# Shaping a Nanobody Interface Against an IDEAL Domain Protein

The target was an IDEAL domain-containing protein from *Metabacillus fastidiosus*: MSQNFIVMKPFAHQIDCFCPDSIHAELLTINKQDIIKMTNECKFVDNNGWYSLIIINDESSFYIANEDLDMYVKQEKIISVLDIELKINYLKFSINQSLDKHDKVSFLKFTKELNDLRVFNTILNTM

The starting binder was a nanobody of 118 residues: QVQLVESGGGLVQPGGSLRLSCAASGFTFEYYTMNWYRQVPGQGLEWVTSISLSGKTKYADSVKGRFTVSRDNPKSTVSLQMNSLKPEDTGVYYCMARVRGLPGLEHWGQGTQVTVSS

Modelled complex:
Amino acid sequence: MSQNFIVMKPFAHQIDCFCPDSIHAELLTINKQDIIKMTNECKFVDNNGWYSLIIINDESSFYIANEDLDMYVKQEKIISVLDIELKINYLKFSINQSLDKHDKVSFLKFTKELNDLRVFNTILNTM
Amino acid sequence: QVQLVESGGGLVQPGGSLRLSCAASGFTFEYYTMNWYRQVPGQGLEWVTSISLSGKTKYADSVKGRFTVSRDNPKSTVSLQMNSLKPEDTGVYYCMARVRGLPGLEHWGQGTQVTVSS
């Protein structure tokens, strides 16, 4: 089953050429709000591990090491669509709870976090 | 086994039209950028056009406005409509499928001959 990710922070990714000196590696700029679709096509590369075919913005595709995807999630550069939807729901619930308890500190914290995610609303509504 | 099979080439007079087709099998067609290249007699391999996964197109300056590339993902085909053909368009036209990030991810067809002559 394929997964979709949304790019939270801009970063550069080196598309591997598997050349000895990496001089032919392509450096791809990945921008905030880019959409990464993980297909179910994968290949095992000796000494490098599993690679998955991903599609960026429905425009281009390339193989990426699964270790690199996992690292980008851990570094909070990308987030799965499911996880960001869960985070938004949690924040909405937490804001309501903080209002019910008159907890101003929590309200301001959660409201700021939710507001920082508003830039992704259009993408999430079209997915 | 990956296969790309070009068809639709032939002999045509200057100003004429041809429609090339490339049938793909053995891979998930909609995940690949599709390309047309040509080998012109006495010259190297020349890029002609590309069509992205989403259907965005790019053309070499020499064919812009005369050639139209399209793809049909359900049928796993890419097509090249060539209008207002000129003698310099003569060559062998190759279909190519590309994805990056692993070695050997370019797949080429056998080519189809296009000859533009009086």

The site comprised several target strands and their adjoining loops. Of the nanobody's three binding loops, CDR1 lay near target Glu41, Leu53 and Ile55, and CDR2 near Glu59. CDR3 ran along target Ser61 to Tyr63 and reached Phe18 and Glu26. Residues are numbered sequentially along each chain, without an antibody numbering scheme.

All structures and effects were computed, and none was measured in an experiment. Each variant was made from, and compared with, the best design so far, called the parent.

## CDR3 around target Tyr63 and His24

The first edit, L105G, removed a binder side chain that rested against target Tyr63. Predicted affinity was higher, and the variant became the parent. Gly105 made no lasting contact, but binder Tyr32 now met target Leu53, and binder Arg100 gained contact with Phe62 and a hydrogen bond to the Ser61 backbone. Some other CDR3 contacts lapsed, so glycine may have let the loop settle differently.

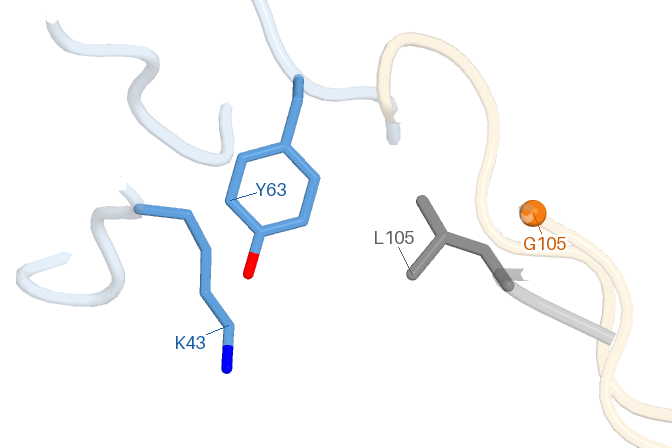
The L105G edit is shown beside target Lys43 and Tyr63, with the old side chain in gray, the new residue in orange and target residues in blue. Here and below, any dashes link polar atoms that lie close in one sampled model; the text goes by what most predictions agree on, which may be fewer bonds.

R98L + L102I replaced an arginine with no stable target contact and a leucine that touched target Lys43, Tyr51 and Tyr63. The result was a predicted gain, and both edits were carried forward. Leu98 lay against target Cys17 and His24, while Ile102 kept the old partners and added Val45. The binder's framework also joined in, Tyr37 hydrogen-bonding to target His24 and Trp47 meeting Ile23. Broader nonpolar contact probably helped, though neither edit could be credited alone.

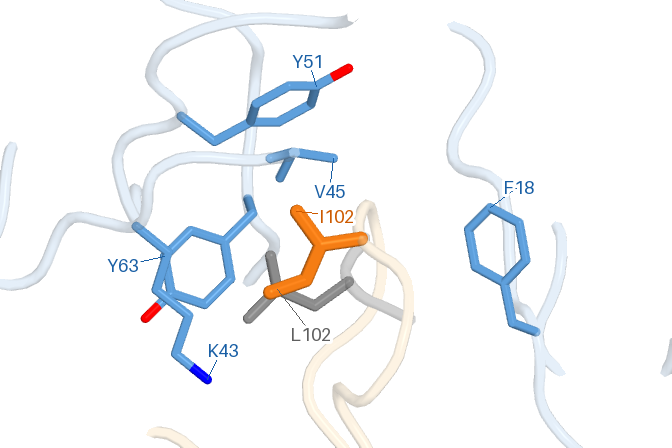
The L102I edit is shown among target Phe18, Lys43, Val45, Tyr51 and Tyr63.

R100L changed an arginine that touched target Ile15, Cys17 and His24, formed a salt bridge with Glu26, and hydrogen-bonded to the backbones of His24 and Tyr63. Predicted affinity was lower. Leu100 retained only the Ile15 contact and the main-chain bond to Tyr63. Leucine could imitate arginine's hydrocarbon stem but not its charged tip, which likely explained the loss.

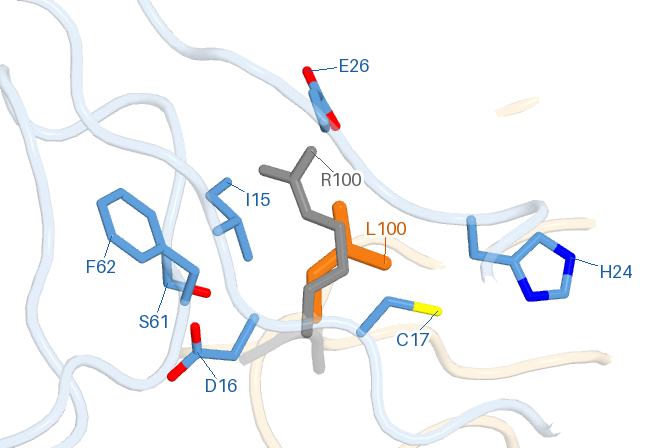
The R100L edit is shown with target Ile15, Cys17, His24 and Glu26.

L98Y put an aromatic ring where leucine met target Cys17 and His24. The predicted effect was negative. Tyr98 only grazed His24, and the framework contacts with target Ile23 and His24 disappeared. The larger, stiffer side chain may have fitted poorly against this target loop.

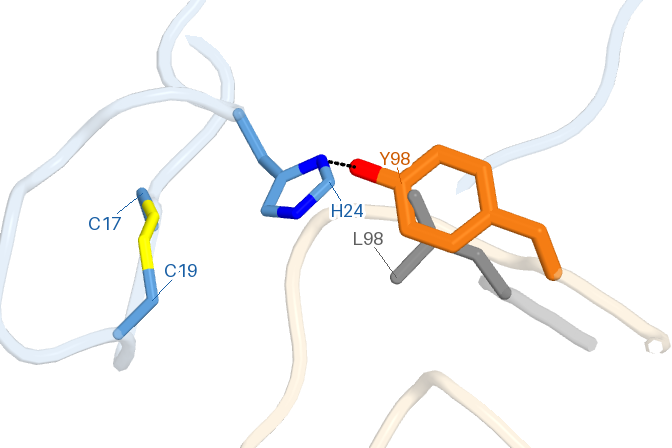
The L98Y edit is shown near target Cys17, Cys19 and His24.

L98W + V99T altered the same leucine along with a valine that touched target Phe62 and Tyr63. A large predicted loss followed. Trp98 found no steady partner, Thr99 kept only Tyr63, and the same framework contacts were lost. This was consistent with a poor fit for aromatic rings at position 98, although the more polar threonine could also have contributed.

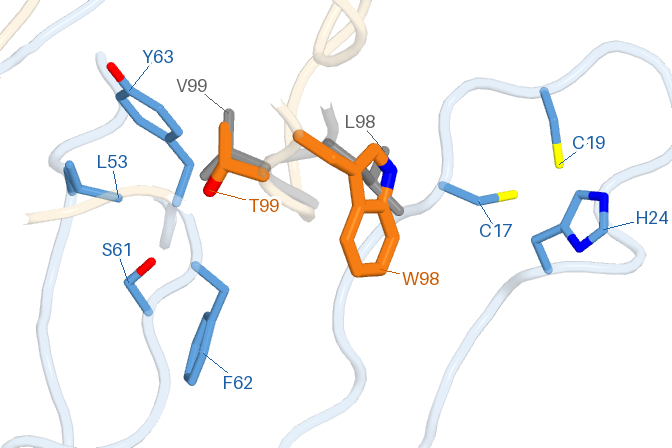
The L98W + V99T edits are shown with target Cys17, His24, Phe62 and Tyr63.

## CDR3 beside target Phe18 and Val45

I102V shortened a side chain lying among target Lys43, Val45, Tyr51 and Tyr63. Predicted affinity was essentially unchanged, and the parent kept isoleucine. Val102 gave up Lys43 but held the others, suggesting that a smaller branched side chain covered this nonpolar patch adequately.

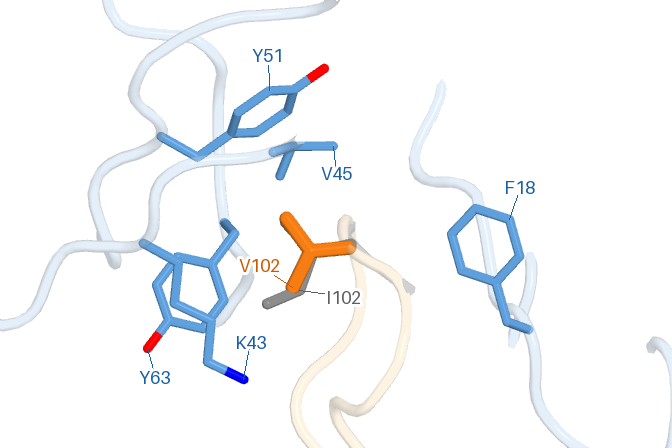
The I102V edit is shown among target Lys43, Val45, Tyr51 and Tyr63.

P103I replaced the proline that leaned on target Phe18. Predicted affinity was much lower. Ile103 still touched Phe18, so the local contact did not explain the result. Elsewhere, the framework lost target Ile23 and His24, and CDR2 contacts shifted. Because proline restricts the backbone, it may have held CDR3 in a shape that suited the wider interface.

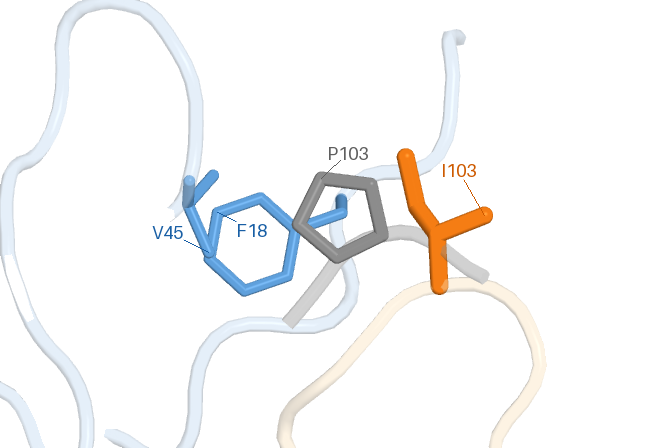
The P103I edit is shown beside target Phe18 and Val45.

P103L + G104L changed that proline and the adjacent glycine, which only brushed target Lys43. The predicted effect was strongly negative, and the binder could not be placed on the target with confidence. Proline and glycine often shape turns, so a disturbed loop was plausible, but there were no reliable contacts to examine.

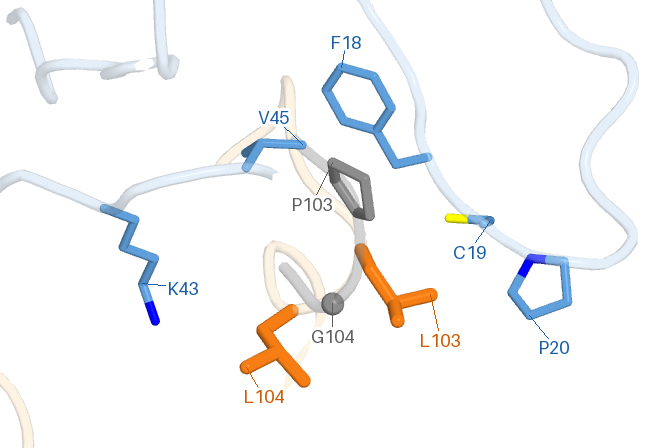
The P103L + G104L edits are shown with target Phe18, Pro20, Lys43 and Val45.

## CDR2 along target Glu59 to Ser61

S52T + S54D replaced two serines that each hydrogen-bonded to target Glu59. The predicted effect was about neutral, and the parent stood. Thr52 had no persistent contact, and Asp54 touched Glu59, bringing like charges together. Binder Leu53 gained contact with target Glu59 and Ser60, which may have compensated, or the serine bonds may simply have been worth little.

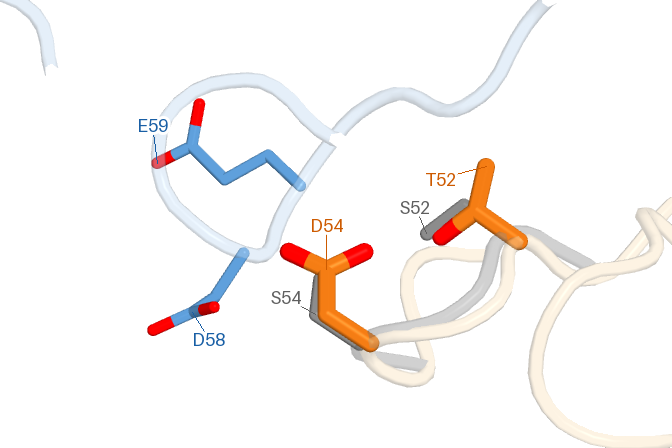
The S52T + S54D edits are shown near target Asp58 and Glu59.

L53Q introduced an amide where the binder's leucine touched target Ser61. Predicted affinity stayed about level, and the edit was not kept. Gln53 hydrogen-bonded to both the side chain and backbone of Ser61, while the serine bonds to target Glu59 and the bond from binder Tyr37 to His24 lapsed. One set of polar contacts seemed to have been traded for another of similar value.

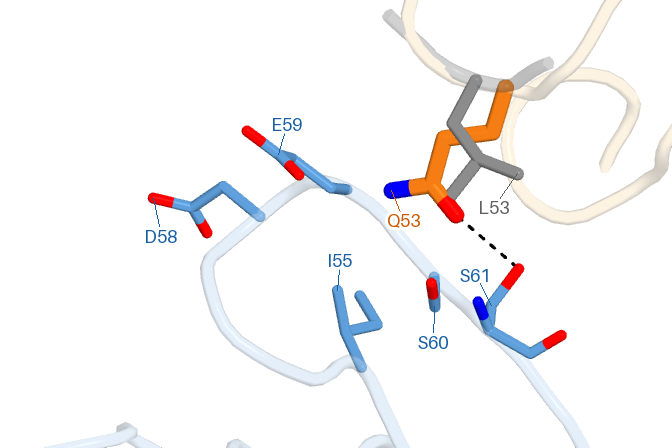
The L53Q edit is shown with target Ile55, Glu59, Ser60 and Ser61.

## CDR3 at target Asp16, and the neighbouring binder loops

R100Q + G101S changed the arginine paired with target Glu26 and a glycine whose backbone hydrogen-bonded to that of target Asp16. The predicted loss was large, and no dependable model of the complex emerged. Neutral glutamine could not have kept the salt bridge, but its share could not be separated from that of the serine.

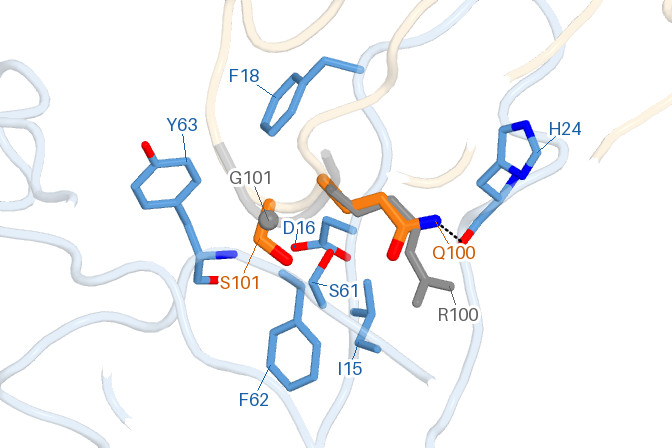
The R100Q + G101S edits are shown with target Ile15, Asp16, His24 and Tyr63.

S54N + G101F altered a serine bonded to target Glu59 and the glycine bonded to Asp16. Predicted affinity was far lower. Asn54 touched target Asp58 and Glu59, while Phe101 lay against Ile15 and Phe62 without the Asp16 bond. Since position 54 had tolerated an earlier change, the bulky ring at 101 was the likelier cause, though it was not tested alone.

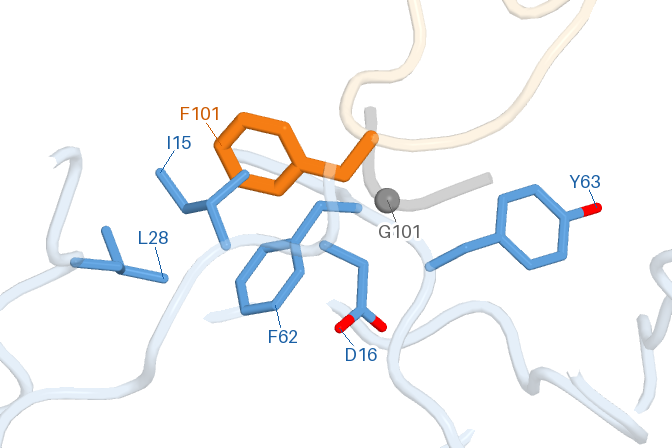
The G101F edit is shown among target Ile15, Asp16, Phe62 and Tyr63.

R100D + G101M again replaced the binder's partners for target Glu26 and Asp16. This gave a large predicted loss and left the binding arrangement uncertain. In the parent's geometry, aspartate would have brought negative charge toward Glu26, and methionine would have needed room that glycine did not. Either could have been responsible.

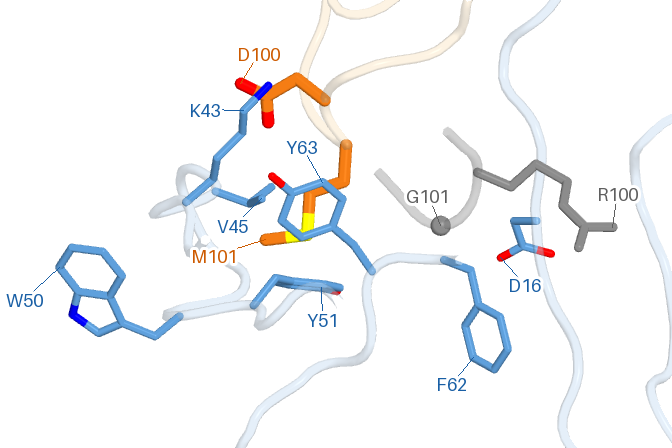
The R100D + G101M edits are laid onto the parent's pose, with target Asp16, Lys43, Tyr51, Phe62 and Tyr63.

T33D + L53I changed a CDR1 threonine with no regular target contact and the CDR2 leucine beside target Ser61. The predicted effect was positive, and this variant became the parent. Asp33 also made no steady contact, whereas Ile53 spanned target Glu59, Ser60 and Ser61. Binder Lys56 formed a salt bridge with Glu59 as the serine hydrogen bonds gave way. Isoleucine may have seated CDR2 more snugly on this strand, but an indirect contribution from Asp33 remained possible.

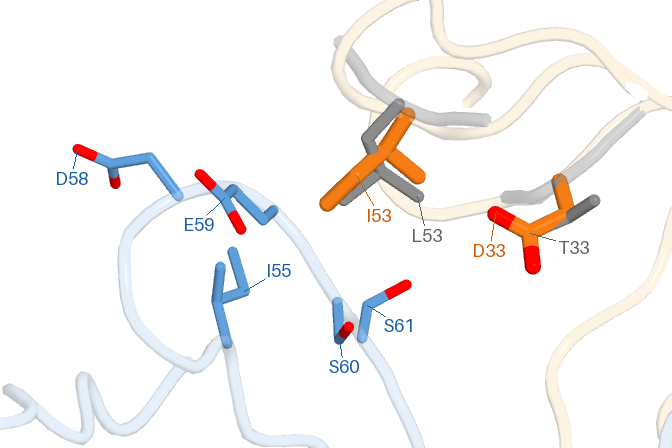
The T33D + L53I edits are shown with target Ile55, Glu59, Ser60 and Ser61.

G101P changed only the glycine bonded to the target's Asp16 backbone. Predicted affinity was much lower. Pro101 touched target Asp16, Phe18, Lys43 and Tyr63, yet the backbone bond was gone, as were the links from binder Tyr37 to target Asp21 and from binder Lys56 to Glu59. Proline lacks an amide hydrogen and allows few backbone angles, so it probably could not follow the path that glycine took.

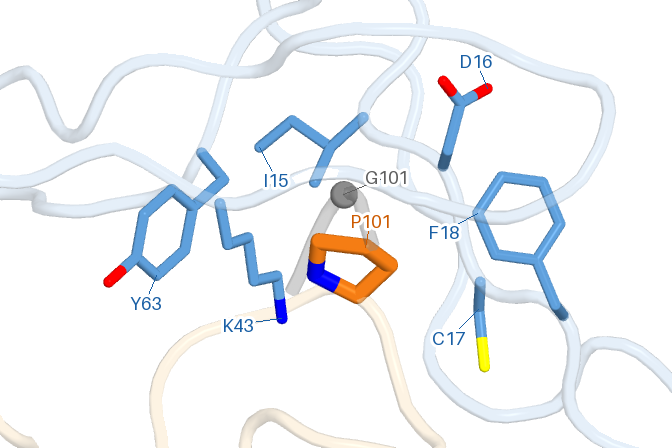
The G101P edit is shown among target Asp16, Phe18, Lys43 and Tyr63.

T28Y + G101H replaced a threonine hydrogen-bonded to target Glu41, together with the same glycine. The outcome was a predicted loss. Tyr28 touched Glu41 without the hydrogen bond. His101 kept the main-chain bond to target Asp16, added another to that backbone, and met Ile15 and Tyr63, but binder Tyr31 lost target Glu41 and binder Arg100 lost Cys17. Preserving the Asp16 bond was thus not enough, and the cost may have come from crowding at 101, the change at 28, or both.

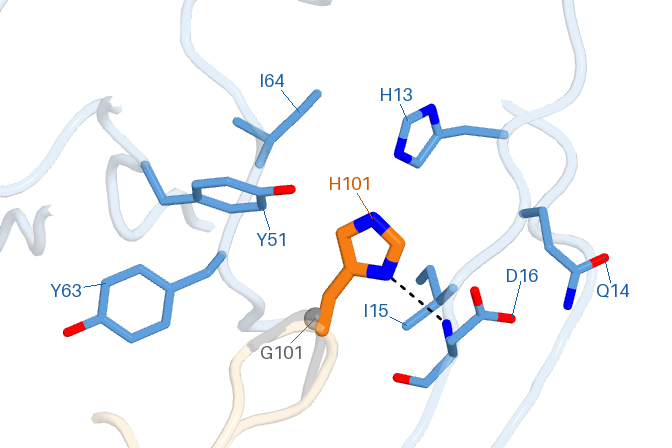
The G101H edit is shown with target Ile15, Asp16, Tyr51 and Tyr63.

## The interface as a whole

The best design carried T33D + L53I + R98L + L102I + L105G. Its interface was modelled with confidence, and its predicted affinity was much higher than that of the starting nanobody.

Its sequence was: QVQLVESGGGLVQPGGSLRLSCAASGFTFEYYDMNWYRQVPGQGLEWVTSISISGKTKYADSVKGRFTVSRDNPKSTVSLQMNSLKPEDTGVYYCMALVRGIPGGEHWGQGTQVTVSS

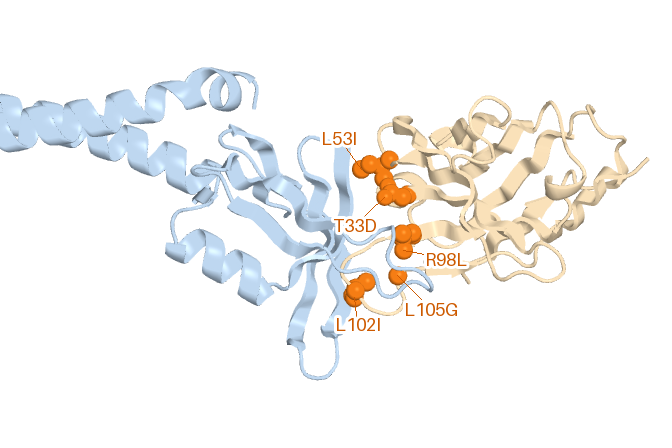
The whole final complex is shown with the target in pale blue, the binder in pale orange and the side chains that differ from the start as orange spheres.

The predictions favored an interface centered on CDR3. At binder position 100 they favored arginine, with its stem along target Ile15 and Cys17 and its charge paired with Glu26. Around it they favored leucine at 98 against target Cys17 and His24, glycine at 101 beside Asp16, isoleucine or valine at 102 on the Val45, Tyr51 and Tyr63 patch, proline at 103 against Phe18, and glycine over leucine at 105.

In the favored model, binder Thr28 and Tyr31 held the region around target Glu41, while framework Tyr37, Trp47 and Trp108 covered the target loop from Pro20 to His24. CDR2 was more tolerant, and fared best with Ile53, introduced alongside Asp33, and with Lys56 facing target Glu59. The predictions argued against aromatic rings at binder position 98, removal of the positive charge at 100, and replacement of Gly101 or Pro103, even where the new side chain touched more of the target.